# Designing a nanobody against a GntR-type domain, one mutant at a time

The target is an HTH gntR-type domain-containing protein from Paenibacillus: MQLNFNSPIPIYMQMVDEVKKALARGELAPGDKIPSHKEQAQISKVNPNTVQKAYQEMEREGLTETLRGQGTFIKNDPTMLIQIRSEMAQAAVRQFIDEMQGLGMVPDEMERMLHEGLHPKGKKGGNNRDET

The binder is a nanobody, and its starting design is: QVKLEESGGGLVQAGRSLRLSCAASEHDFYVLRMGWFRQAPGKERESVAVIRNNGGIESYADSVKGRFTISRDNAKKTLYLQMNSLKPEDTAVYYCAALLLLGRNWTSWGQGTQVTVSS

Backbone model:
Amino acid sequence: MQLNFNSPIPIYMQMVDEVKKALARGELAPGDKIPSHKEQAQISKVNPNTVQKAYQEMEREGLTETLRGQGTFIKNDPTMLIQIRSEMAQAAVRQFIDEMQGLGMVPDEMERMLHEGLHPKGKKGGNNRDET
Amino acid sequence: QVKLEESGGGLVQAGRSLRLSCAASEHDFYVLRMGWFRQAPGKERESVAVIRNNGGIESYADSVKGRFTISRDNAKKTLYLQMNSLKPEDTAVYYCAALLLLGRNWTSWGQGTQVTVSS
Repeated sequence: MQLNFNSPIPIYMQMVDEVKKALARGELAPGDKIPSHKEQAQISKVNPNTVQKAYQEMEREGLTETLRGQGTFIKNDPTMLIQIRSEMAQAAVRQFIDEMQGLGMVPDEMERMLHEGLHPKGKKGGNNRDET
Repeated sequence: QVKLEESGGGLVQAGRSLRLSCAASEHDFYVLRMGWFRQAPGKERESVAVIRNNGGIESYADSVKGRFTISRDNAKKTLYLQMNSLKPEDTAVYYCAALLLLGRNWTSWGQGTQVTVSS
């Protein structure tokens, strides 16, 4: 899923997230060249100011860098992929917690549900020596 | 901006095979996915098969699973569609398409190649 113009999430945030997903999946790599923000606006058919904001945010977060006369590149920082995966995992956890709190669930219940979800089989067999 | 040229279409008897090719003649912006689409007369264009730039297959239309195989040669910048066990309902114009980083759905399209399957 690329850009969803019907989503309440701002387009510039969606752009940054799609780049992070591509990096996490190995479809983009540190050092890869990407379009300039002007070229990207033409490709995406998105308001140029929105695209510029996305590019500024990516540079602020250390995802990209612009090299004068050469273009815009994914920053050549191999630790960035570890940070991206951690950041995306933490965001997913926060969303899970928010949704479960909306259902009135307390932390012990959340922990139990996650444990059961991660170990749906082999958990009970009359011989209860299993470890996670 | 990515220029795509399909080839390999033609008239073929049902049960036979065809192999379509799509050459990308310009380089540049990161192509994340390539795909084959088709449009039969009087019908909407539909996705046939999609492959990621890393070679992973993303999808096949249910109507072609087990009969069609999408593949990609990155060194030649060429996308292929091997179409086996062709049926008359496979008759359509087949289009190659590319999805660029942060592009609208499919940002580049070829002009299409006609495939006609006779019974």

GntR-type domains are best known as DNA-binding modules of bacterial regulators. The site runs over target helices (Met15, Glu18, Val19, Ala22, Arg25, Glu39, Gln40, Ile43, Ser44) and nearby loops (Met1, Gln2, and Gly26 through Pro35). Residues are numbered sequentially along each chain.

In the starting pose, the binder's CDR1 and CDR2 sit around target Glu27, while CDR3 lies across Ile43, Gln40 and Met15. All of this is computed, not measured: the poses are predicted, and each mutant is judged by how well a structure prediction model rates its interface. Each one is compared with the running best, which at first is the starting design.

## Arg33→Lys / Asn53→Ser / Ile57→Arg

How is binding affected by Arg33→Lys in CDR1 with Asn53→Ser and Ile57→Arg in CDR2? It isn't, really: predicted binding is about the same, and the running best stays. Arg33 forms a salt bridge with target Glu27 but sits near the like-charged Arg25; Lys33 makes no steady contact. Asn53's side-chain hydrogen bond to the Glu27 backbone fades to a near approach with Ser53. Arg57 only nears Arg129. The contacts don't explain why these losses cost so little.

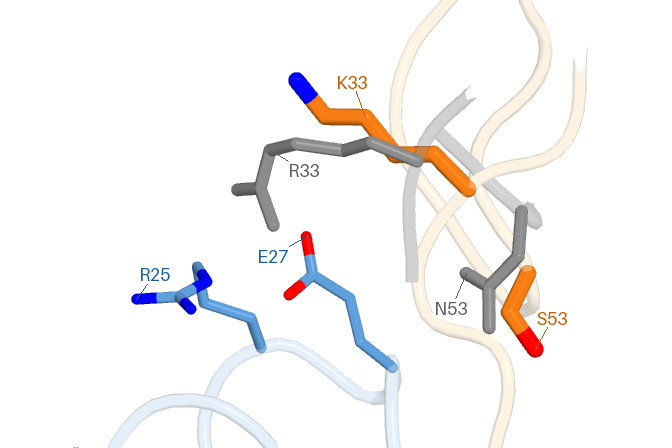
Arg33→Lys and Asn53→Ser near target Arg25 and Glu27, with old side chains gray, new ones orange and target residues blue. In every panel, a dashed line is a polar contact in that particular model; the text goes by what most predictions agree on, which may be fewer bonds.

## Arg33→Tyr / Asn53→Leu / Leu100→Ile

What do Arg33→Tyr, Asn53→Leu and, in CDR3, Leu100→Ile do to the binding of the binder? Together they impair it, the model predicts, so the running best is unchanged. No trustworthy pose emerges, so the new contacts can't be read. At stake are Arg33's salt bridge with Glu27, Asn53's hydrogen bond to that residue's backbone, and Leu100's packing against Ile43. Tyr33 carries no positive charge to offer Glu27, which may be part of the problem.

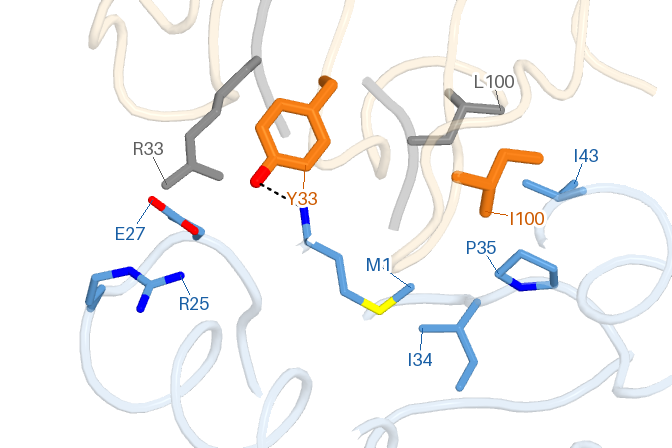
Arg33→Tyr and Leu100→Ile near target Met1, Arg25, Glu27, Ile34, Pro35 and Ile43.

## Ile57→Arg / Gly103→Ala / Arg104→Pro

How does predicted affinity change with Ile57→Arg in CDR2 and Gly103→Ala / Arg104→Pro in CDR3? It rises by a large margin, and this mutant becomes the running best. Arg104 packs on Phe5 and Lys45 and hydrogen-bonds to the Lys45 backbone; Pro104 packs on Ser44 instead. Ala103 gains a backbone-to-backbone hydrogen bond with Met1, and Leu102 now reaches Met1 too. Position 57 has no steady contact before or after. Taking a positive charge away from Lys45 may help, but the three replacements can't be separated.

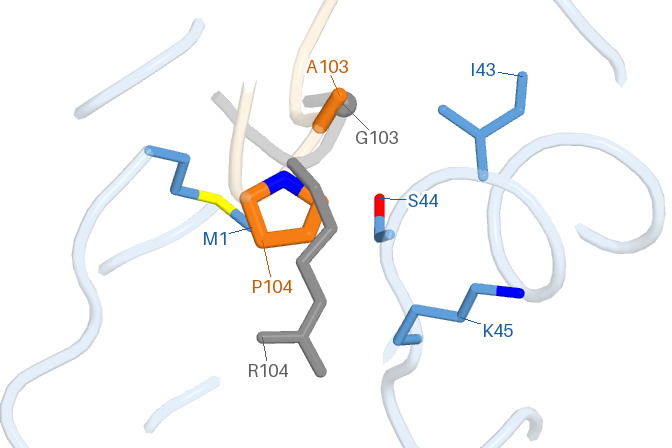
Arg104→Pro and Gly103→Ala near target Met1, Ile43, Ser44 and Lys45, with the old binder laid onto the new pose.

## Leu32→Val / Gly55→Ser / Thr107→Asn

Does the binder bind the target better with Leu32→Val in CDR1, Gly55→Ser in CDR2 and Thr107→Asn in CDR3? Yes, better, by prediction, and the mutant is carried forward. Val32 gives up Leu32's packing on Ala22 and most of its contact with Glu27. Ser55 packs on Gly26 and pairs with it backbone to backbone, while Asn107 only approaches Ile43. The pose also shifts: Tyr30 leaves Leu28 and its hydrogen bonds with Glu27 and Asp32 to pack on Lys33, Ile34 and Pro35. That nonpolar surface probably suits an aromatic ring, though no single replacement earns the credit.

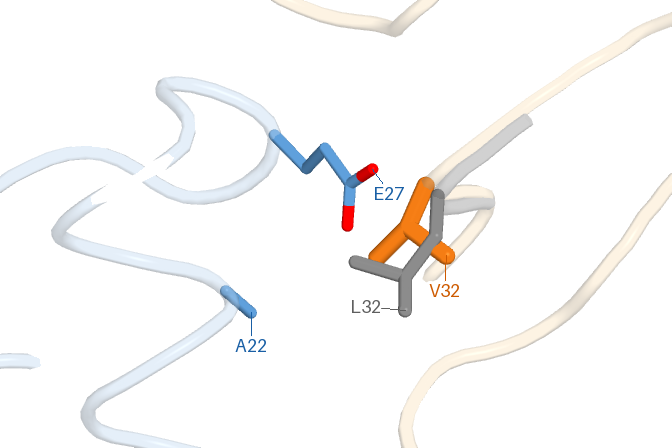
Leu32→Val near target Ala22 and Glu27.

## Phe29→Lys / Asn54→Ser / Leu100→Gln

What is the likely effect of Phe29→Lys in CDR1, Asn54→Ser in CDR2 and Leu100→Gln in CDR3? Likely a gain in binding, and a new running best. By this stage Phe29 has no steady contact, and neither does Lys29. Asn54's side-chain hydrogen bonds to Asp32 and the Glu27 backbone give way to a backbone pairing with Gly26 and packing on Glu27 and Leu28. Gln100 still packs on Ile43. The smaller Ser54 may let CDR2 settle closer to Gly26, but the gain belongs to the set.

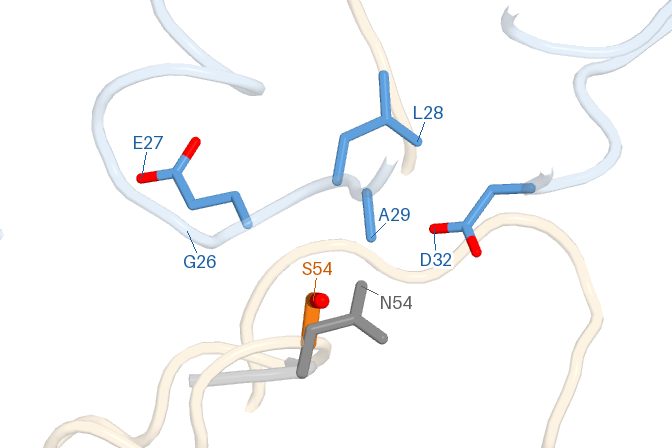
Asn54→Ser near target Gly26, Glu27, Leu28, Ala29 and Asp32.

## Tyr30→Met / Val32→Arg / Leu102→Ser

How is binding affected by Tyr30→Met / Val32→Arg in CDR1 and Leu102→Ser in CDR3? Negatively, and by a wide predicted margin; the running best holds. The model finds no dependable pose. In the running best, Tyr30 packs on Lys33, Ile34 and Pro35 and hydrogen-bonds to Glu39, Val32 packs on Glu27, and Leu102 lies against Met1, Met15, Glu18, Val19 and Gln40. Ser102 is probably too small and polar to replace that leucine, though its share of the loss is unknown.

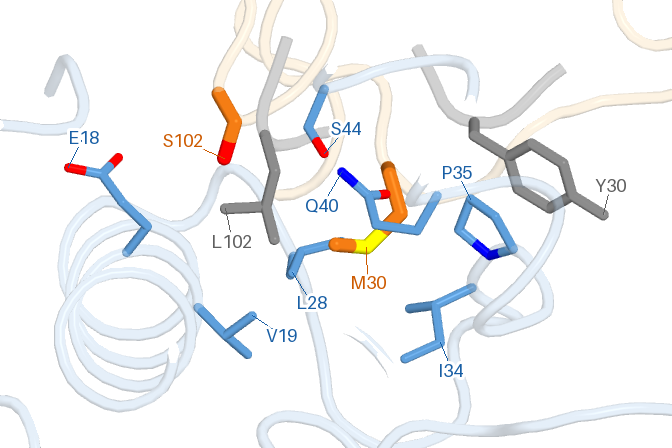
Leu102→Ser and Tyr30→Met near target Glu18, Val19, Leu28, Ile34, Pro35, Gln40 and Ser44.

## Tyr30→Gly / Leu102→Phe / Asn107→Leu

What do Tyr30→Gly in CDR1 and Leu102→Phe / Asn107→Leu in CDR3 do to the binding of the binder? They impair it severely, according to the prediction, and the mutant is dropped. Again the pose is too uncertain to read. Gly30 has no side chain to cover Ile34 and Pro35 or reach Glu39, a likely cost. Phe102 replaces the leucine that packs between Met1, Met15 and Val19, and Leu107 replaces an asparagine that only nears Ile43.

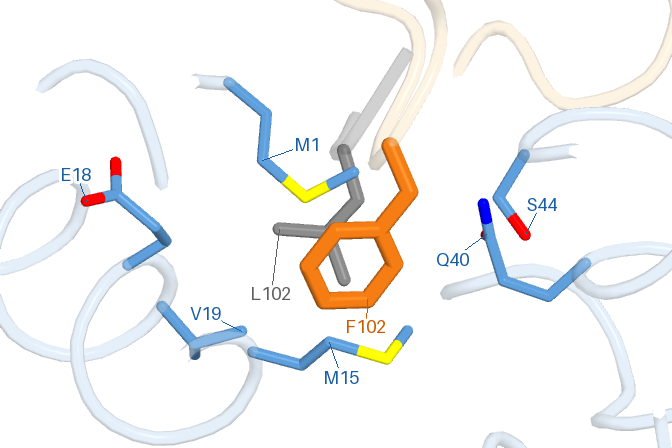
Leu102→Phe near target Met1, Met15, Glu18, Val19, Gln40 and Ser44.

## Arg33→Lys / Ser54→Ala

How does predicted affinity change with Arg33→Lys in CDR1 and Ser54→Ala in CDR2? It rises, and the mutant becomes the running best. This time Lys33 keeps both the packing and the salt bridge with Glu27, and the close approach to like-charged Arg25 is gone, which may ease some repulsion. Ala54 keeps the backbone pairing with Gly26 and packs on Leu28 and Ala29. Arg52 loses its own salt bridge with Glu27. The pair is tested together, so the gain is shared.

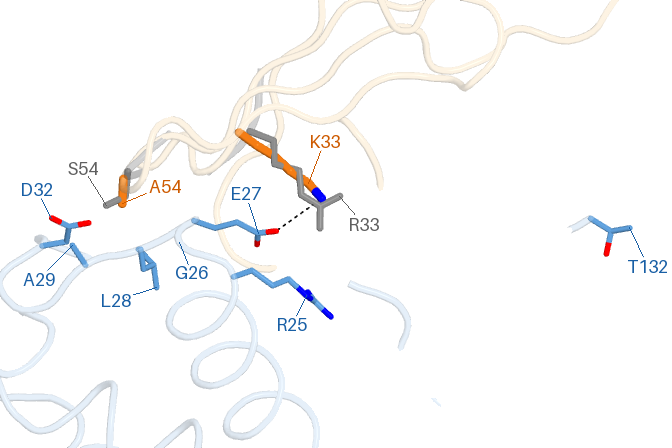
Ser54→Ala and Arg33→Lys near target Arg25, Gly26, Glu27, Leu28, Ala29, Asp32 and Thr132.

## Ala54→Ser / Leu101→Arg

Does the binder bind the target better with Ala54→Ser in CDR2 and Leu101→Arg in CDR3? No, far worse, by prediction, and the running best remains. No reliable pose survives. Leu101 packs on Leu28 and Ile34, and its backbone hydrogen-bonds to Gln40. A charged arginine is a poor match for those two nonpolar side chains. Since Ser54 was part of an earlier running best, Arg101 is the likelier culprit, though this mutant doesn't isolate it.

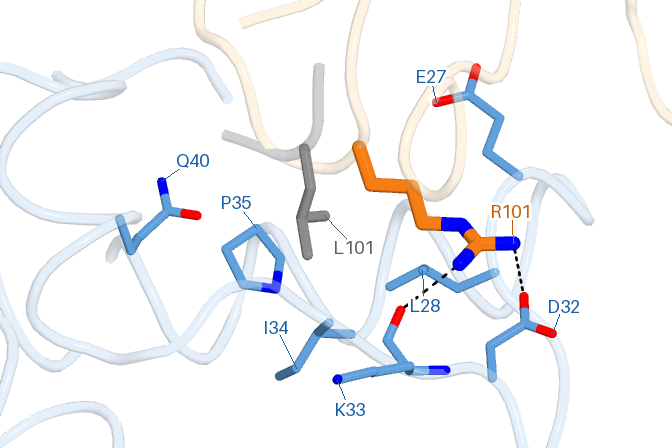
Leu101→Arg near target Glu27, Leu28, Asp32, Lys33, Ile34, Pro35 and Gln40.

## Asn53→Gly / Leu102→Ile

What is the likely effect of Asn53→Gly in CDR2 and Leu102→Ile in CDR3? Likely a loss in binding, so neither is kept. Position 53 only skims Gly26 and Glu27 with either residue. Ile102 keeps Met15, Glu18 and the backbone hydrogen bond to Ser44, and picks up Leu3, but loses Met1, Val19 and Gln40. Ala103 also loses its pairing with Met1. Isoleucine is as nonpolar as leucine but branches differently, so shape may matter here.

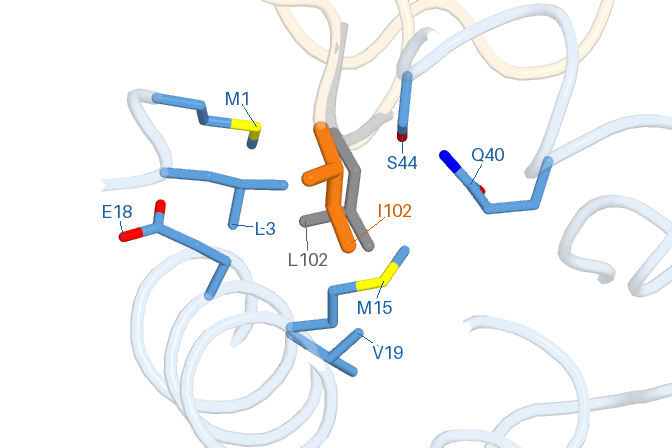
Leu102→Ile near target Met1, Leu3, Met15, Glu18, Val19, Gln40 and Ser44.

## Arg52→Ala / Asn105→Gly

How is binding affected by Arg52→Ala in CDR2 and Asn105→Gly in CDR3? It isn't, really; the prediction is about level, and the running best stays. Ala52 still packs on Glu27, as Arg52 does. Asn105 grazes Gln2, while Gly105 grazes Met1. Arg52's charge seems to add little in this pose, where Lys33 already holds the salt bridge with Glu27.

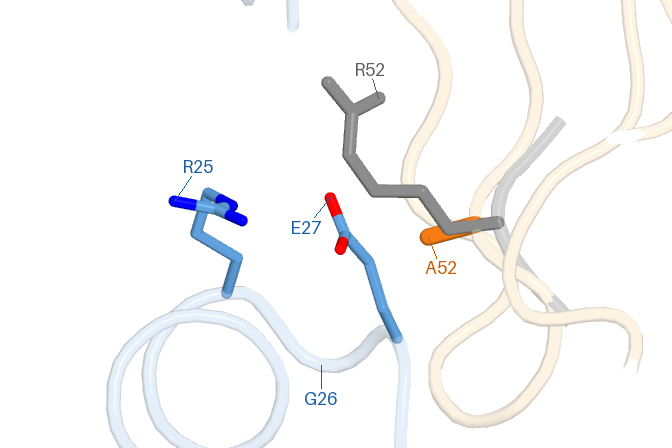
Arg52→Ala near target Arg25, Gly26 and Glu27.

## Ser55→Asn / Arg57→Trp / Pro104→Tyr

What do Ser55→Asn / Arg57→Trp in CDR2 and Pro104→Tyr in CDR3 do to the binding of the binder? They impair it badly, the model predicts, and the running best is untouched. Asn55 keeps the backbone pairing with Gly26 but loses Ser55's side-chain hydrogen bond to the Gly26 backbone. Trp57 finds no steady partner. Pro104 packs on Ser44 and its backbone hydrogen-bonds to Gln2; Tyr104 only hovers near Gln2, Leu3 and Ile43. Tyrosine may simply be too bulky there.

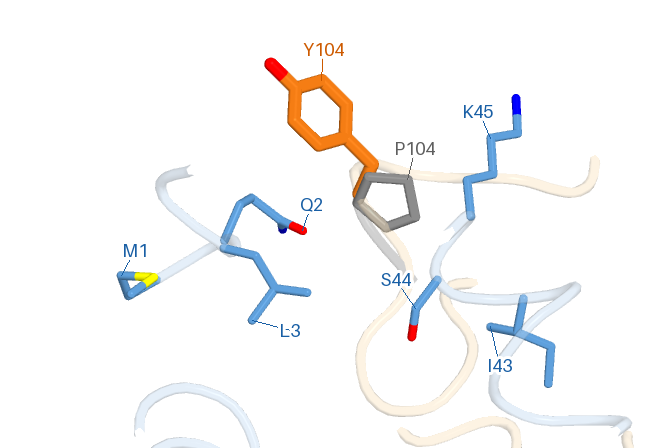
Pro104→Tyr near target Met1, Gln2, Leu3, Ile43, Ser44 and Lys45.

## Asn53→Leu / Leu102→Met / Asn107→Ile

How does predicted affinity change with Asn53→Leu in CDR2 and Leu102→Met / Asn107→Ile in CDR3? It falls a long way, and the mutant is set aside. Met102 keeps Met15, Glu18, Val19, Gln40 and the backbone hydrogen bond to Ser44, losing only Met1. Ala103 loses its pairing with Met1 as well. Leu53 and Ile107 touch nothing steadily, while Arg52 regains a salt bridge with Glu27. These modest changes don't account for so large a drop.

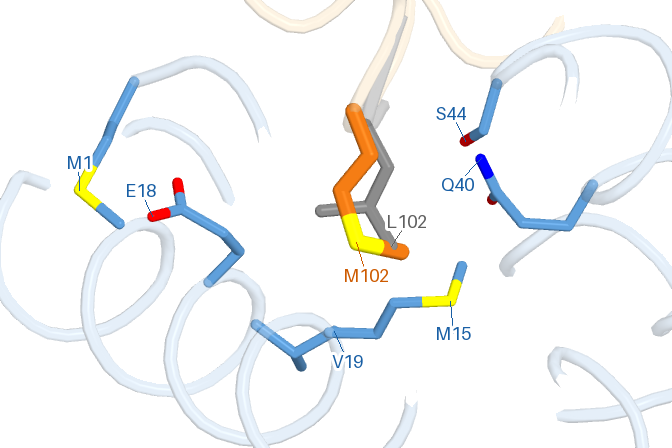
Leu102→Met near target Met1, Met15, Glu18, Val19, Gln40 and Ser44.

## Val32→Phe / Gln100→Glu / Asn105→Asp

Does the binder bind the target better with Val32→Phe in CDR1 and Gln100→Glu / Asn105→Asp in CDR3? No, far worse, by prediction, and the running best stands. Phe32 still packs on Glu27 and Glu100 on Ile43, while Asp105 loses its slight touch on Gln2. The damage shows elsewhere: Ala54 loses its pairing with Gly26 and its packing on Ala29, and Tyr30 loses its packing on Glu39. Phenylalanine's extra bulk may crowd the neighboring loops, but that is only a guess.

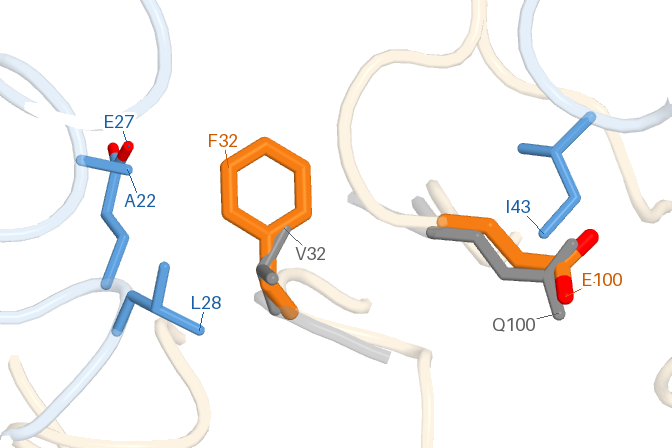
Val32→Phe and Gln100→Glu near target Ala22, Glu27, Leu28 and Ile43.

## Val32→Thr / Arg52→Ser / Ala54→Gly

What is the likely effect of Val32→Thr in CDR1 and Arg52→Ser / Ala54→Gly in CDR2? Likely a loss in binding, so the running best carries on. Thr32 and Ser52 both still pack on Glu27. Gly54 loses the pairing with Gly26 and the packing on Leu28 and Ala29, and Ser55 loses its side-chain hydrogen bond to the Gly26 backbone. With no side chain, Gly54 has little to pack with, which probably contributes.

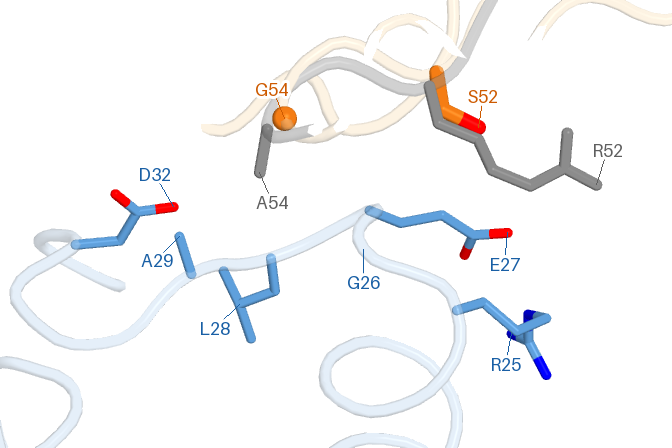
Ala54→Gly and Arg52→Ser near target Arg25, Gly26, Glu27, Leu28, Ala29 and Asp32.

## Tyr30→Thr / Lys33→Thr / Ala54→Lys

How is binding affected by Tyr30→Thr / Lys33→Thr in CDR1 and Ala54→Lys in CDR2? Negatively, with a large predicted drop, and the running best stays. Thr30 packs only on Pro35 and Ile43. Lys54 gains a salt bridge with Asp32 but gives up the pairing with Gly26. Thr33 barely meets Glu27: it is uncharged and can't replace lysine's salt bridge, a likely part of the loss.

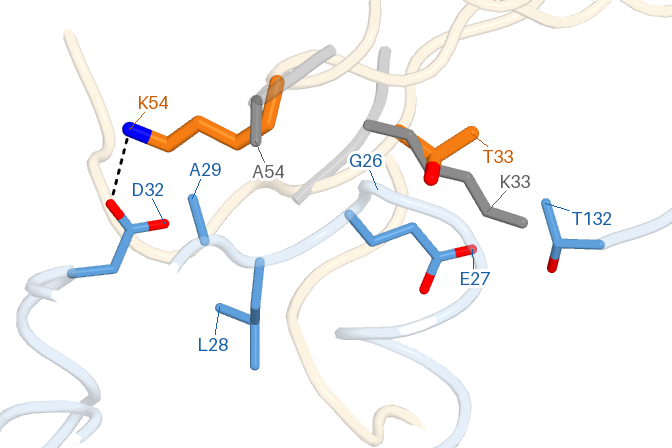
Ala54→Lys and Lys33→Thr near target Gly26, Glu27, Leu28, Ala29, Asp32 and Thr132.

## Tyr30→Arg / Asn53→Ser / Leu101→Tyr

What do Tyr30→Arg in CDR1, Asn53→Ser in CDR2 and Leu101→Tyr in CDR3 do to the binding of the binder? They impair it heavily, by prediction, and the mutant is not kept. The pose is too unsure to show new contacts. Tyr30 packs on Lys33, Ile34 and Pro35, and Leu101 on Leu28 and Ile34. Arg30 would bring a positive charge toward the target's Lys33, a plausible source of trouble.

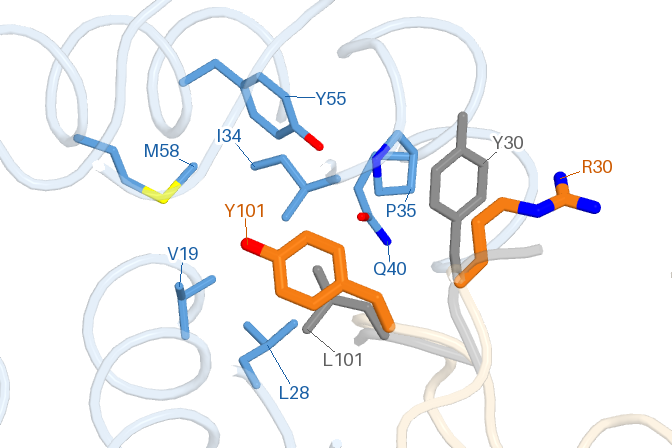
Leu101→Tyr and Tyr30→Arg near target Val19, Leu28, Ile34, Pro35, Gln40, Tyr55 and Met58, with the mutant laid onto the earlier design's pose.

## The design that comes out on top

The overall best is the Arg33→Lys / Ser54→Ala mutant, which also carries every replacement kept before it. It is predicted to bind far better than the starting design, in a confidently modelled pose: QVKLEESGGGLVQAGRSLRLSCAASEHDKYVVKMGWFRQAPGKERESVAVIRNASGRESYADSVKGRFTISRDNAKKTLYLQMNSLKPEDTAVYYCAALQLLAPNWNSWGQGTQVTVSS

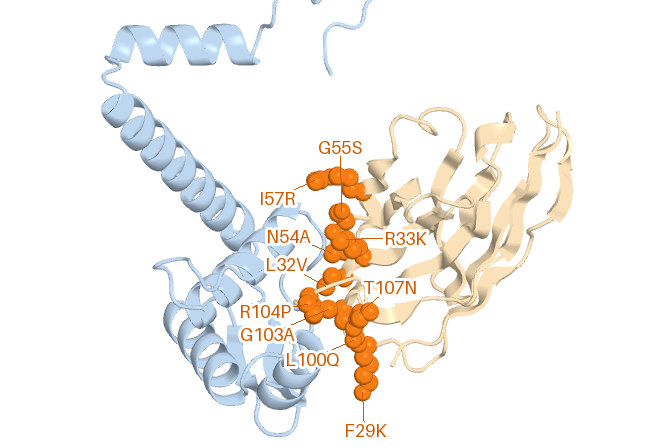
The whole final complex, with the target pale blue, the binder pale orange and the side chains that differ from the start as orange spheres.

## What this target wants from a binder

The predictions favor a nonpolar core in CDR3. Leu101 covers Leu28 and Ile34, and Leu102 sits among Met1, Met15 and Val19. Every mutant that changes either one is predicted to do worse, even when isoleucine, methionine or phenylalanine stands in at 102. Other replacements came along each time, so the evidence is consistent rather than clean.

In CDR1, they favor an aromatic residue at 30 that can pack on Ile34 and Pro35 and also hydrogen-bond to Glu39: Met, Gly, Thr and Arg all appear in mutants with large predicted losses. Position 33 favors a positive charge facing Glu27, with lysine in the best design and Tyr and Thr only in weaker ones.

In CDR2, small residues at 54 and 55 suit the close backbone pairing with Gly26. Ala54 and Ser55 do this in the best design, while Gly54 and Lys54 both lose the pairing at 54. At the end of CDR3, Ala103 and Pro104 fit beside Met1, Gln2 and Ser44, and a bulky Tyr104 appears only in a poor mutant.

Some positions look more forgiving: Arg52→Ala with Asn105→Gly changes little. What the predictions advise against is charge facing Leu28 and Ile34, or giving up the ring at 30. They also warn that similar contacts don't guarantee a similar outcome, so replacements are best tested singly before any one is credited or blamed.